The surface this antibody covered was built around two helical stretches and the loops that follow them, with exposed hydrophobic side chains lying among polar and charged ones. It belongs to a Yersinia enterocolitica protein containing a transposase IS111A/IS1328/IS1533 N-terminal domain.

Target sequence: MKVSTLGIDLAKNVFQLHGVGCNGQTVLKKKLTRDKFLPFLMQLEPCLIGMEACASSHHFARVLRQYGHEVKLIPPQYVKPYVKR

Starting antibody Fv: VH: EVQLLESGGGLVQPGGSLRLSCAASGFTVSDRYLSWVRQAPGKGLEWVSSIRANGGKIYYADSVKGRFTISRDNSKNTLYLQMNSLRAEDTAVYYCARFYSYSGASDDGDEVWGQGTTVTVSS VL: QAVLTQPASLSASPGASASLTCTLRSGFNVGYTLIYWYQQKPGSPPQYLLRYYSDSFKQQGSGVPSRFSGSKDASANAGILLISGLQSEDEADYYCMIFHKNHRVFGGGTKLTVL

Co-folded model of the target and the binder:
């Protein structure tokens, strides 16, 4: 089962990833440091990424789009259903 | 064991067509990022085309766009490269490769390359 | 301007180390780039060696000896493949590759000769 939609919750030094398949089932749960975040996303099959809108997220959105992902910056409350803590 | 085996190469005149095949074993072609990479005689590696997993997007190098078509047949577990309007500069060994791509549902796999099939475009 | 530049050839003695560079064009930042390395012997397909982003994000190919390693030189904007304890079997062509905008981009390759 492949990741269809990936929710990313950005904390200061930690990125929480929650990926769901086309039927809404959880297929990915990862907690990544900044150093591992970008290279992991470079290797991930292109998908729809929801990421909270904040000061640093525009930089990450530009990079992730270059990797081939479709990125939407959204309010944190809409990201949380895709990220488990 | 994971394997890729190319076939369908040969000698063809400029303007002609060939279809290359890449039979996969040990994994399902629909689940993986698959590519064609070529190497002209005495030259380096050149990426040609890729197809992403399960209804995934297809990408082409500018040098082959409009002339080559990558596809797969899941029932035969086979990747294809349809090459039309062939030119002398398309002469190369063509490799099929499974590049690493994390899907979230399956474990990491090693990168796999086939043995290659030779295409010669000559009058 | 080529995206990745590798020296065409490099020679080193058995038992020594070889340092193969892969320089990214201006406009790319090696610090944000996952660099892949491949070995190719005459008459054979390329073989995946390793990929390197950082010491905390790297991966060695199956069966690839630990004397092969990756690193980066940020001041040169370059990835590096280090081969220590050179053996005659290491004589081969070496390619770097990066993933950029859904394309794979190879360097021109370095022919390593072990004398």
């Amino acid at each position: 089962m492949k990741v269809s939609t990936l929710g990313i919750d950005l904390a200061k030094n930690v990125f929480q990833l929650h990926g769901v398949g086309c039927n809404g089932q959880t297929v990915l749960k990862k907690k990544l440091t900044r150093d591992k975040f970008l290279p992991f996303l470079m290797q991930l099959e292109p998908c729809l990424i929801g990421m909270e809108a904040c000061a640093s997220s525009h930089h990450f959105a530009r990079v992730l789009r270059q990797y081939g992902h479709e990125v939407k910056l959204i309010p944190p409350q809409y990201v949380k259903p895709y990220v488990k803590r | 064991e994971v394997q890729l085996l190319e076939s369908g190469g040969g000698l063809v005149q400029p303007g002609g067509s060939l279809r290359l095949s890449c039979a996969a074993s040990g994994f399902t072609v629909s689940d993986r990022y698959l590519s064609w990479v070529r190497q002209a005689p005495g030259k380096g590696l050149e990426w040609v085309s890729s197809i992403r997993a399960n209804g995934g997007k297809i990408y082409y190098a500018d040098s082959v766009k409009g002339r080559f078509t990558i596809s797969r047949d899941n029932s035969k577990n086979t990747l294809y490269l349809q090459m039309n309007s062939l030119r002398a500069e398309d002469t190369a060994v063509y490799y099929c490769a499974r590049f690493y791509s994390y899907s979230g549902a399956s474990d990491d796999g090693d990168e796999v390359w086939g043995q290659g099939t030779t295409v010669t475009v000559s009058s | 301007q080529a995206v990745l530049t590798q020296p065409a050839s490099l020679s080193a003695s058995p038992g020594a180390s070889a340092s193969l560079t892969c320089t990214l064009r201006s406009g790319f930042n090696v610090g944000y780039t996952l660099i892949y390395w491949y070995q190719q012997k005459p008459g054979s397909p390329p073989q995946y060696l390793l990929r390197y982003y950082s010491d905390s994000f790297k991966q060695q190919g199956s069966g690839v000896p630990s004397r092969f390693s990756g690193s980066k030189d940020a001041s040169a904007n370059a990835g590096i493949l280090l081969i220590s304890g050179l053996q005659s079997e290491d004589e081969a062509d070496y390619y770097c590759m990066i993933f950029h905008k859904n394309h794979r981009v190879f360097g021109g390759g370095t022919k390593l000769t072990v004398l």

HC and LC mark residues of the antibody's heavy and light chains, and numbering runs sequentially along each chain. The structures were predicted, and every effect on binding was judged from a model's rating of the interface, with nothing measured. Each variant was made from the best design so far, the incumbent, and compared with it.

## Variant 1: HC 52

HC R52→D, in CDR-H2, was predicted to strengthen binding. The arginine had rested against target E45 and P46 and formed a salt bridge with E45, whereas the aspartate paired with target K2. With both charges within reach of this position, the arginine may have paid a price for sitting near the lysine. This variant became the incumbent.

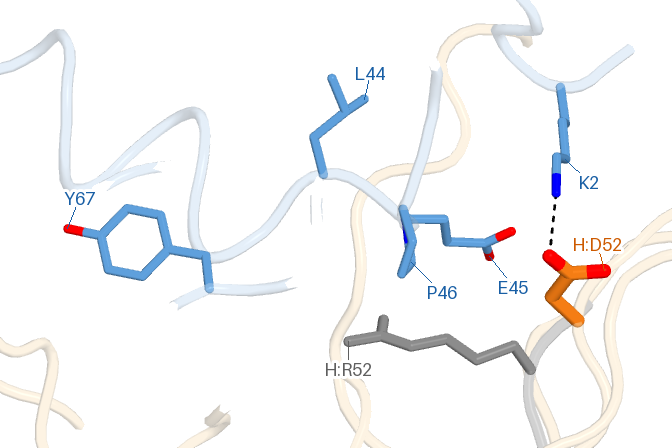
HC R52→D, with the old side chain in gray, the new one in orange, and target residues including K2, E45 and P46 in blue. The close-ups each come from a single predicted structure, whose polar contacts are dashed; the discussion ignores those that don't recur across predictions.

## Variant 2: LC 99

In CDR-L3, LC F99→I was predicted to be neutral. The phenylalanine had lain against target P46 and Y67, and the isoleucine met target M42 instead. Elsewhere, HC Y102 picked up packing with target Q43, and LC Y32 with target V63. One hydrophobic arrangement seems to have stood in for another, and the incumbent stayed.

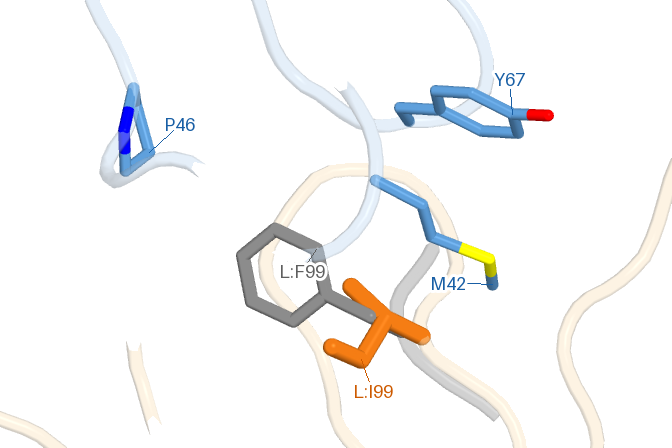
LC F99→I beside target M42, P46 and Y67.

## Variant 3: HC 57

HC K57→R, in CDR-H2, gave a poorer predicted binder. The lysine had only grazed target E70. The arginine hydrogen-bonded to the backbone of target P46, and HC Y102 added packing against target Q43, but the new side chain also brought its positive charge close to target K2. That repulsion may have outweighed the gains.

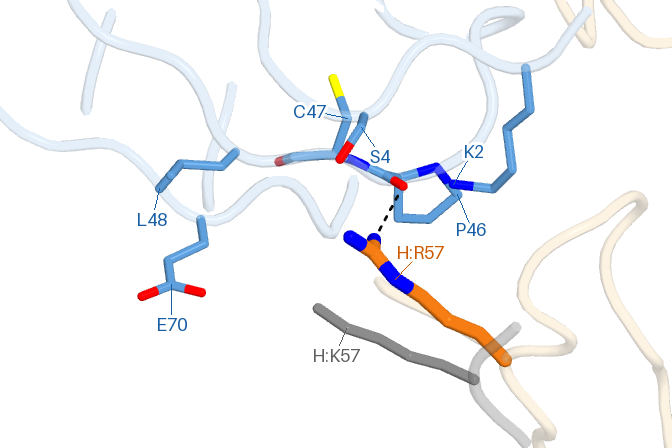
HC K57→R with target K2, P46, E70 and their neighbours.

## Variant 4: HC 102 and LC 32

The pair HC Y102→T/LC Y32→M was predicted to be severely damaging. In CDR-H3, HC Y102 had nestled against target L28, F40 and L44 while its backbone bonded to those of target Q43 and E45. In CDR-L1, LC Y32 had touched target L38 and H59 and made a backbone hydrogen bond with target Y67. The variant could not be placed reliably on the target. Losing two broad rings plausibly removed much of the packing, though we cannot divide the cost between them.

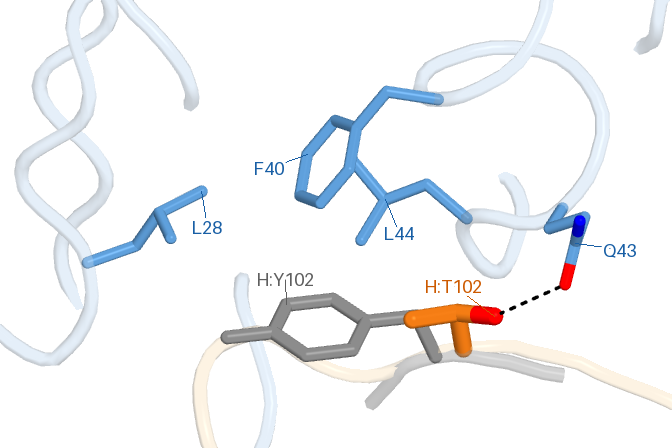
HC Y102→T near target L28, F40, Q43 and L44.

## Variant 5: HC 100

HC Y100→W, in CDR-H3, scored below the incumbent. Tryptophan leaned on target Q43 as tyrosine had, and HC Y102 gained packing on that same glutamine. These contacts do not explain the decline.

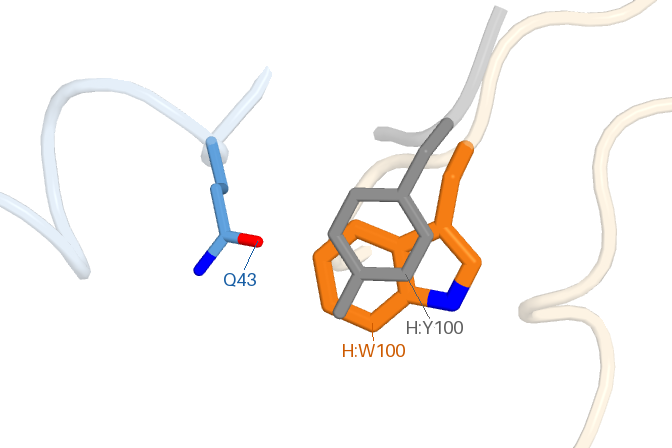
HC Y100→W next to target Q43.

## Variant 6: HC 100 and LC 99

Combining HC Y100→V/LC F99→Q was predicted to weaken binding. The short valine gave up the tyrosine's contact with target Q43 and found no lasting partner. The glutamine exchanged packing on target P46 and Y67 for a hydrogen bond to the Y67 backbone, and HC Y102 again settled against target Q43. Lost aromatic surface may have been the cost, but either mutation could have been responsible.

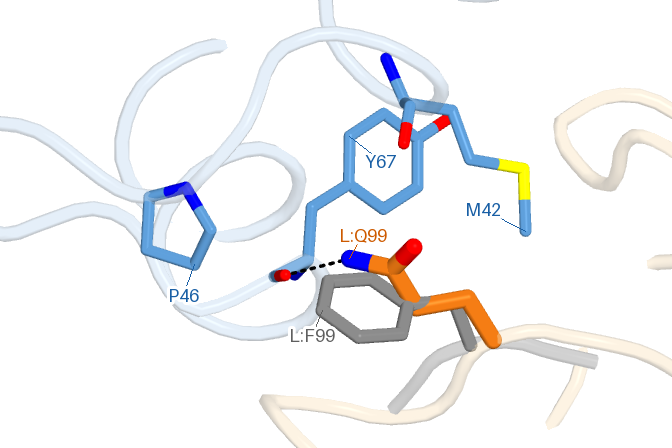
LC F99→Q among target M42, P46 and Y67.

## Variant 7: HC 57 and LC 34

HC K57→V/LC L34→F scored far below the incumbent. HC K57 had scarcely reached target E70, while LC L34, in CDR-L1, had sat against target M42 and Q43. No dependable structure of the new complex emerged. A rigid ring might have crowded the helix where leucine had fitted, although the valine's part cannot be separated out.

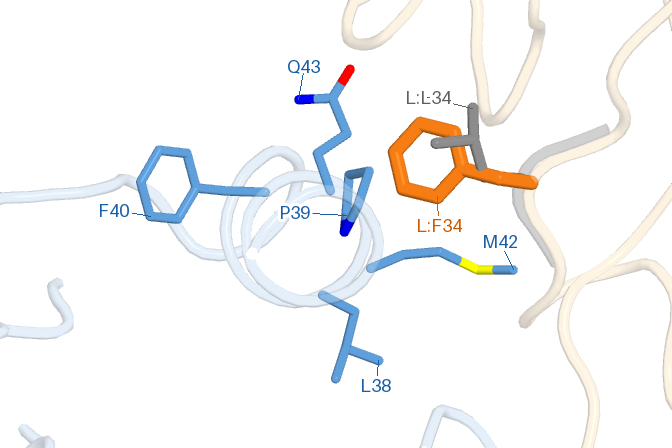
LC L34→F, overlaid on the earlier design's pose, with target P39, M42, Q43 and nearby residues.

## Variant 8: HC 100 and LC 99

With HC Y100→R/LC F99→Y, the antibody was a much poorer predicted binder. The original HC ring had contacted target Q43, and the LC ring target P46 and Y67. The mutations introduced a charge and a hydroxyl, both costly to bury without partners. That is only a possible explanation, because the variant's position on the target was uncertain.

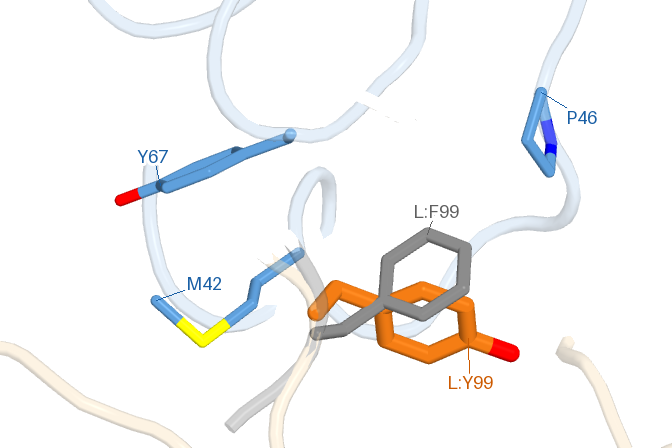
LC F99→Y alongside target M42, P46 and Y67.

## Variant 9: HC 101 and HC 102

The adjacent CDR-H3 mutations HC S101→E/HC Y102→H were predicted to be strongly deleterious. The serine had hydrogen-bonded to target E45, and the tyrosine had covered target L28, F40 and L44 while pairing backbones with target Q43 and E45. The new contacts could not be established. Glutamate may have repelled target E45, and histidine offers less hydrophobic surface than tyrosine, so both could have contributed.

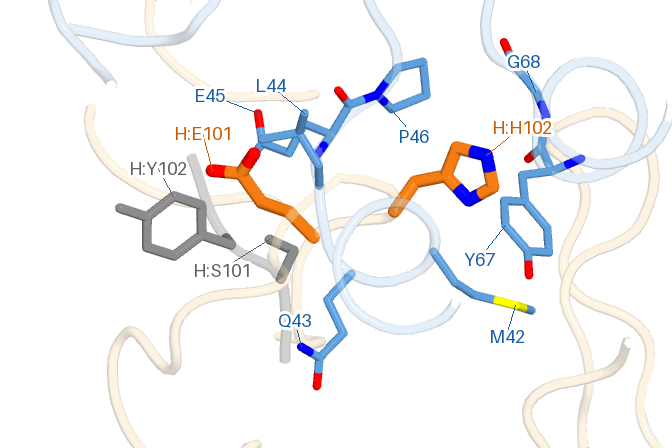
HC S101→E/HC Y102→H, overlaid on the earlier design's pose, with target residues including Q43, L44 and E45.

## Variant 10: HC 52 and LC 56

HC D52→N/LC S56→R was predicted to weaken binding greatly. The aspartate had formed the salt bridge with target K2, and LC S56, in CDR-L2, had hydrogen-bonded to target D35. An arginine near that acid might look attractive, yet the model found no convincing placement for this variant. Perhaps the arginine was too long for the space, or neutralizing HC 52 removed an attraction without replacing it.

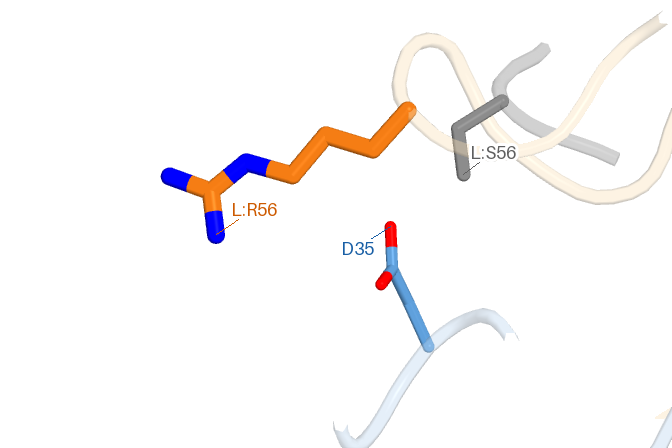
LC S56→R near target D35.

## Variant 11: LC 53

A single CDR-L2 mutation, LC Y53→L, was predicted to be highly damaging. The tyrosine had rested on target P39, and with leucine there was no trustworthy pose to inspect. Aromatic faces stack well against proline rings, and a branched aliphatic side chain probably could not reproduce that fit.

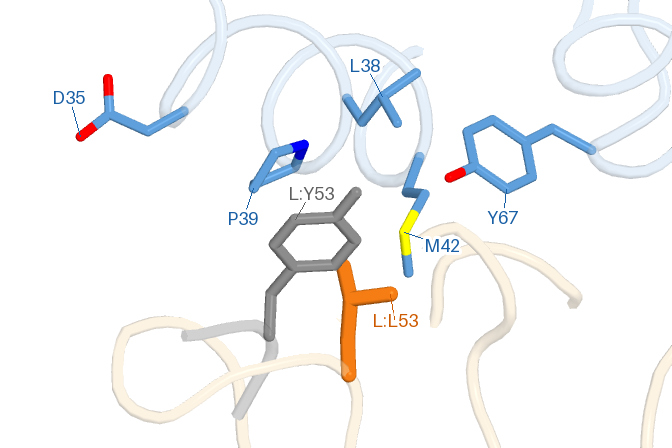
LC Y53→L with target P39 and surrounding residues D35, L38 and M42.

## Variant 12: HC 52 and LC 99

HC D52→Y/LC F99→Q was predicted to be highly advantageous. HC 52 surrendered its salt bridge with target K2 and laid its new ring against target E45 and P46. LC 99 moved from target P46 and Y67 to target M42. Meanwhile LC Y32 gained contact with target V63, and HC Y33 lost contact with target E45.

It is tempting to credit the tyrosine's fit against proline, since the same glutamine had appeared in the poorer variant 6. But there it had a different companion mutation and made a different contact, so the gain belongs to the pair. Both mutations were carried forward in the new incumbent.

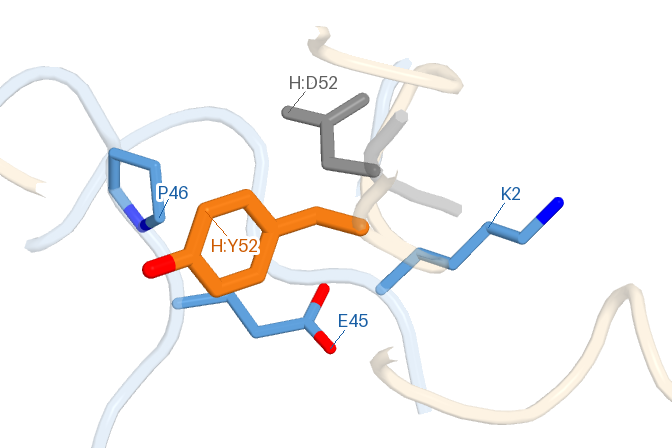
HC D52→Y beside target K2, E45 and P46.

## Variant 13: HC 52 and LC 53

HC Y52→K/LC Y53→I scored far below this incumbent. It took one ring away from target E45 and P46 and another from target P39, and the resulting complex was too uncertain to read. The result echoed variant 11, where an aliphatic residue at LC 53 had been enough for a large predicted loss. A lysine near target K2 may have added to the trouble.

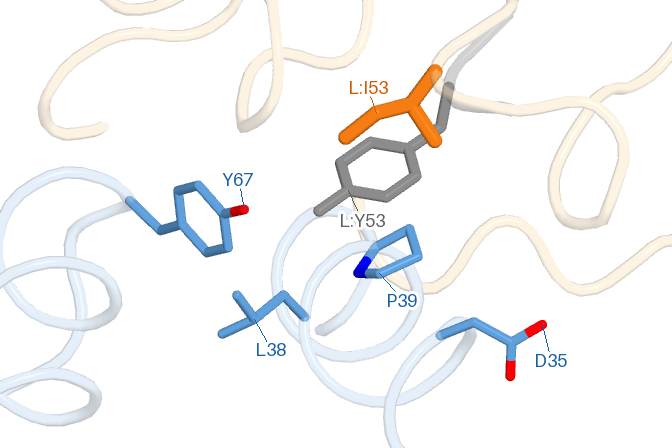
LC Y53→I, overlaid on the earlier design's pose, with target D35, L38, P39 and Y67.

## Variant 14: LC 101

LC K101→G, in CDR-L3, was predicted to be tolerated, with no clear change either way. The lysine's hydrogen bond to target Q66 had run from backbone to backbone, and glycine kept it, although LC N102 lost its contact with target P46. The lysine side chain therefore appeared dispensable. The incumbent was retained.

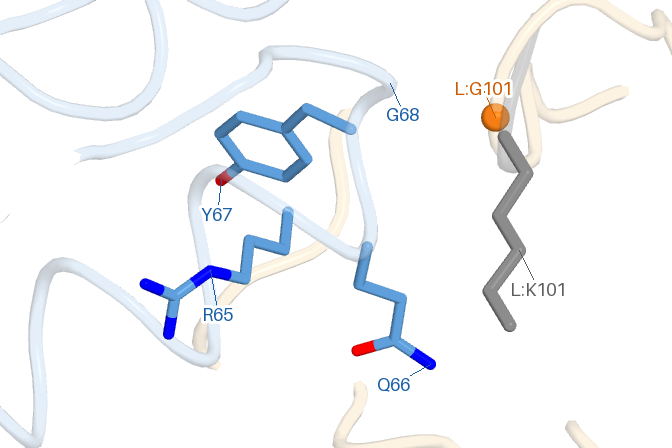
LC K101→G near target R65, Q66, Y67 and G68.

## Variant 15: LC 57

In CDR-L2, LC F57→L produced a far poorer predicted binder. The phenylalanine had spanned target K36, P39, F40 and Q43, along one face of a helix. The leucine variant could not be positioned with confidence. Hydrophobicity alone apparently fell short, suggesting that the ring's breadth and flatness mattered.

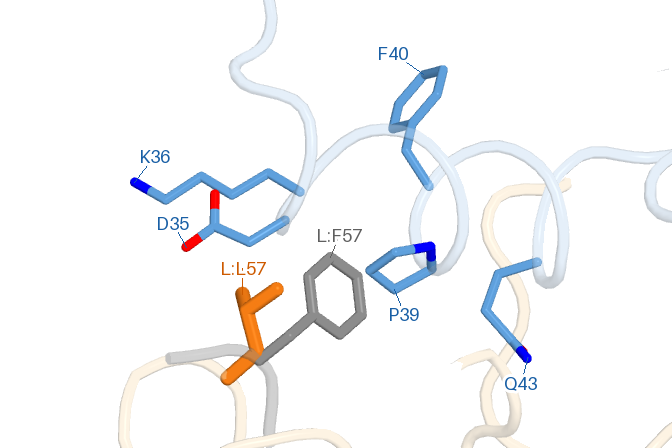
LC F57→L with target D35, K36, P39, F40 and Q43.

## Variant 16: HC 59 and LC 57

HC Y59→F/LC F57→I was predicted to weaken binding sharply. Without its hydroxyl, HC 59 in CDR-H2 no longer stayed against target P46. The isoleucine still reached target K36 and P39 but missed F40 and Q43, and LC S56 lost its hydrogen bond to target D35. New contacts with target E45, a backbone bond from HC Y102 and packing from HC S103, evidently did not compensate. Reduced coverage of the helix would agree with variant 15, though both mutations may have mattered.

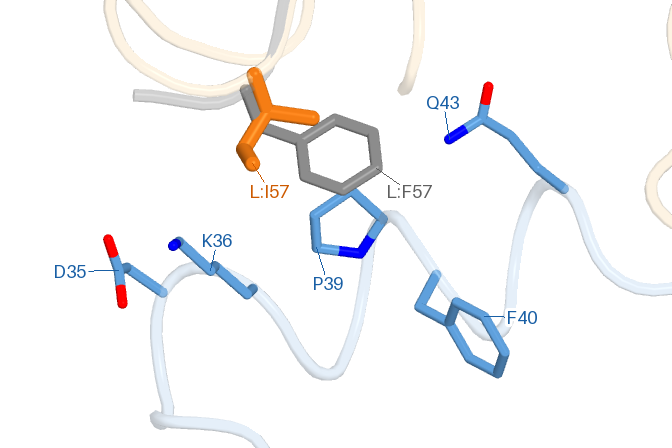
LC F57→I alongside target K36, P39, F40 and Q43.

## Variant 17: HC 53 and LC 57

The pair HC A53→Y/LC F57→E was predicted to be severely deleterious. In CDR-H2, the alanine's backbone hydrogen bond with target E45 gave way to a tyrosine contact with target K2. The glutamate formed a salt bridge with target K36 and still touched P39, but left target F40 and Q43. A charge pair seemed a poor substitute for broad packing, although the HC mutation could share the cost.

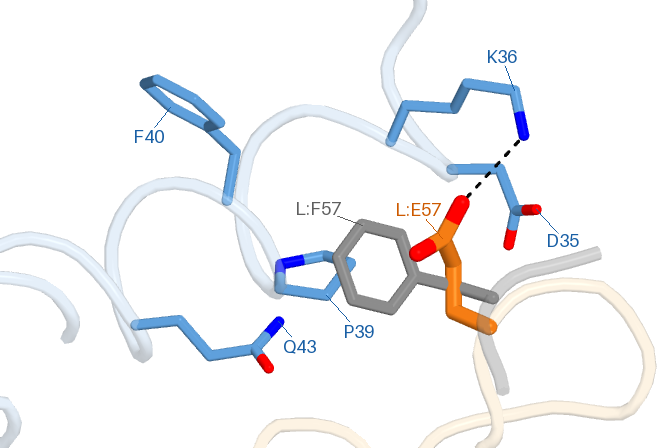
LC F57→E near target D35, K36, P39, F40 and Q43.

## The final design and its interface

The best design overall was variant 12, a far better predicted binder than the start, with a confidently modelled interface. It differed from the starting antibody by HC R52→Y/LC F99→Q.

Final sequence: VH: EVQLLESGGGLVQPGGSLRLSCAASGFTVSDRYLSWVRQAPGKGLEWVSSIYANGGKIYYADSVKGRFTISRDNSKNTLYLQMNSLRAEDTAVYYCARFYSYSGASDDGDEVWGQGTTVTVSS VL: QAVLTQPASLSASPGASASLTCTLRSGFNVGYTLIYWYQQKPGSPPQYLLRYYSDSFKQQGSGVPSRFSGSKDASANAGILLISGLQSEDEADYYCMIQHKNHRVFGGGTKLTVL

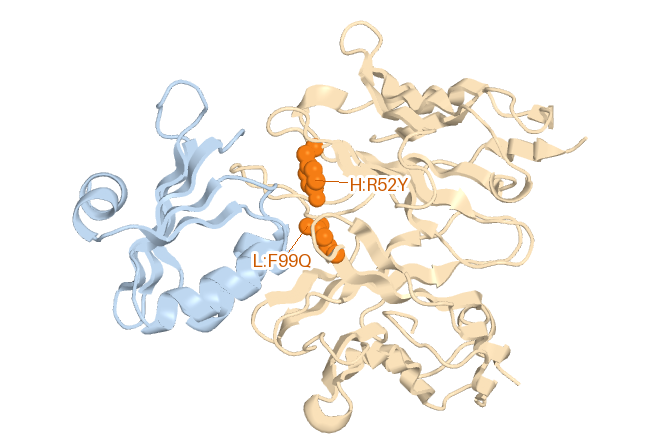
The whole final complex, with the target in pale blue, the binder in pale orange, and the side chains that differ from the start as orange spheres.

So what did this target want? Along the target helix from D35 to Q43, the predictions favored aromatic rings: phenylalanine at LC 57 across the helical face, and tyrosine at LC 53 on target P39. Single mutations supported both, as well as tyrosine over tryptophan at HC 100. Around them, LC S56 and the framework residue LC R51 hydrogen-bonded to target D35 and Q43, respectively.

At target E45 and P46, the predictions favored tyrosine at HC 52, together with glutamine at LC 99 against target M42. They also favored keeping the tyrosines at HC 59, HC 102 and LC 32 and the leucine at LC 34, though that evidence came only from paired mutations. LC 101 bonded through its backbone and could do without a side chain.

The clearest change to avoid was replacing either CDR-L2 ring with an aliphatic side chain. The predictions also argued against positive charge close to target K2 and, more tentatively, against an acid beside target E45 at HC 101 or extra bulk at LC 34 and LC 56. Above all, they favored flat aromatic surfaces over the target's exposed prolines and the helix face around P39.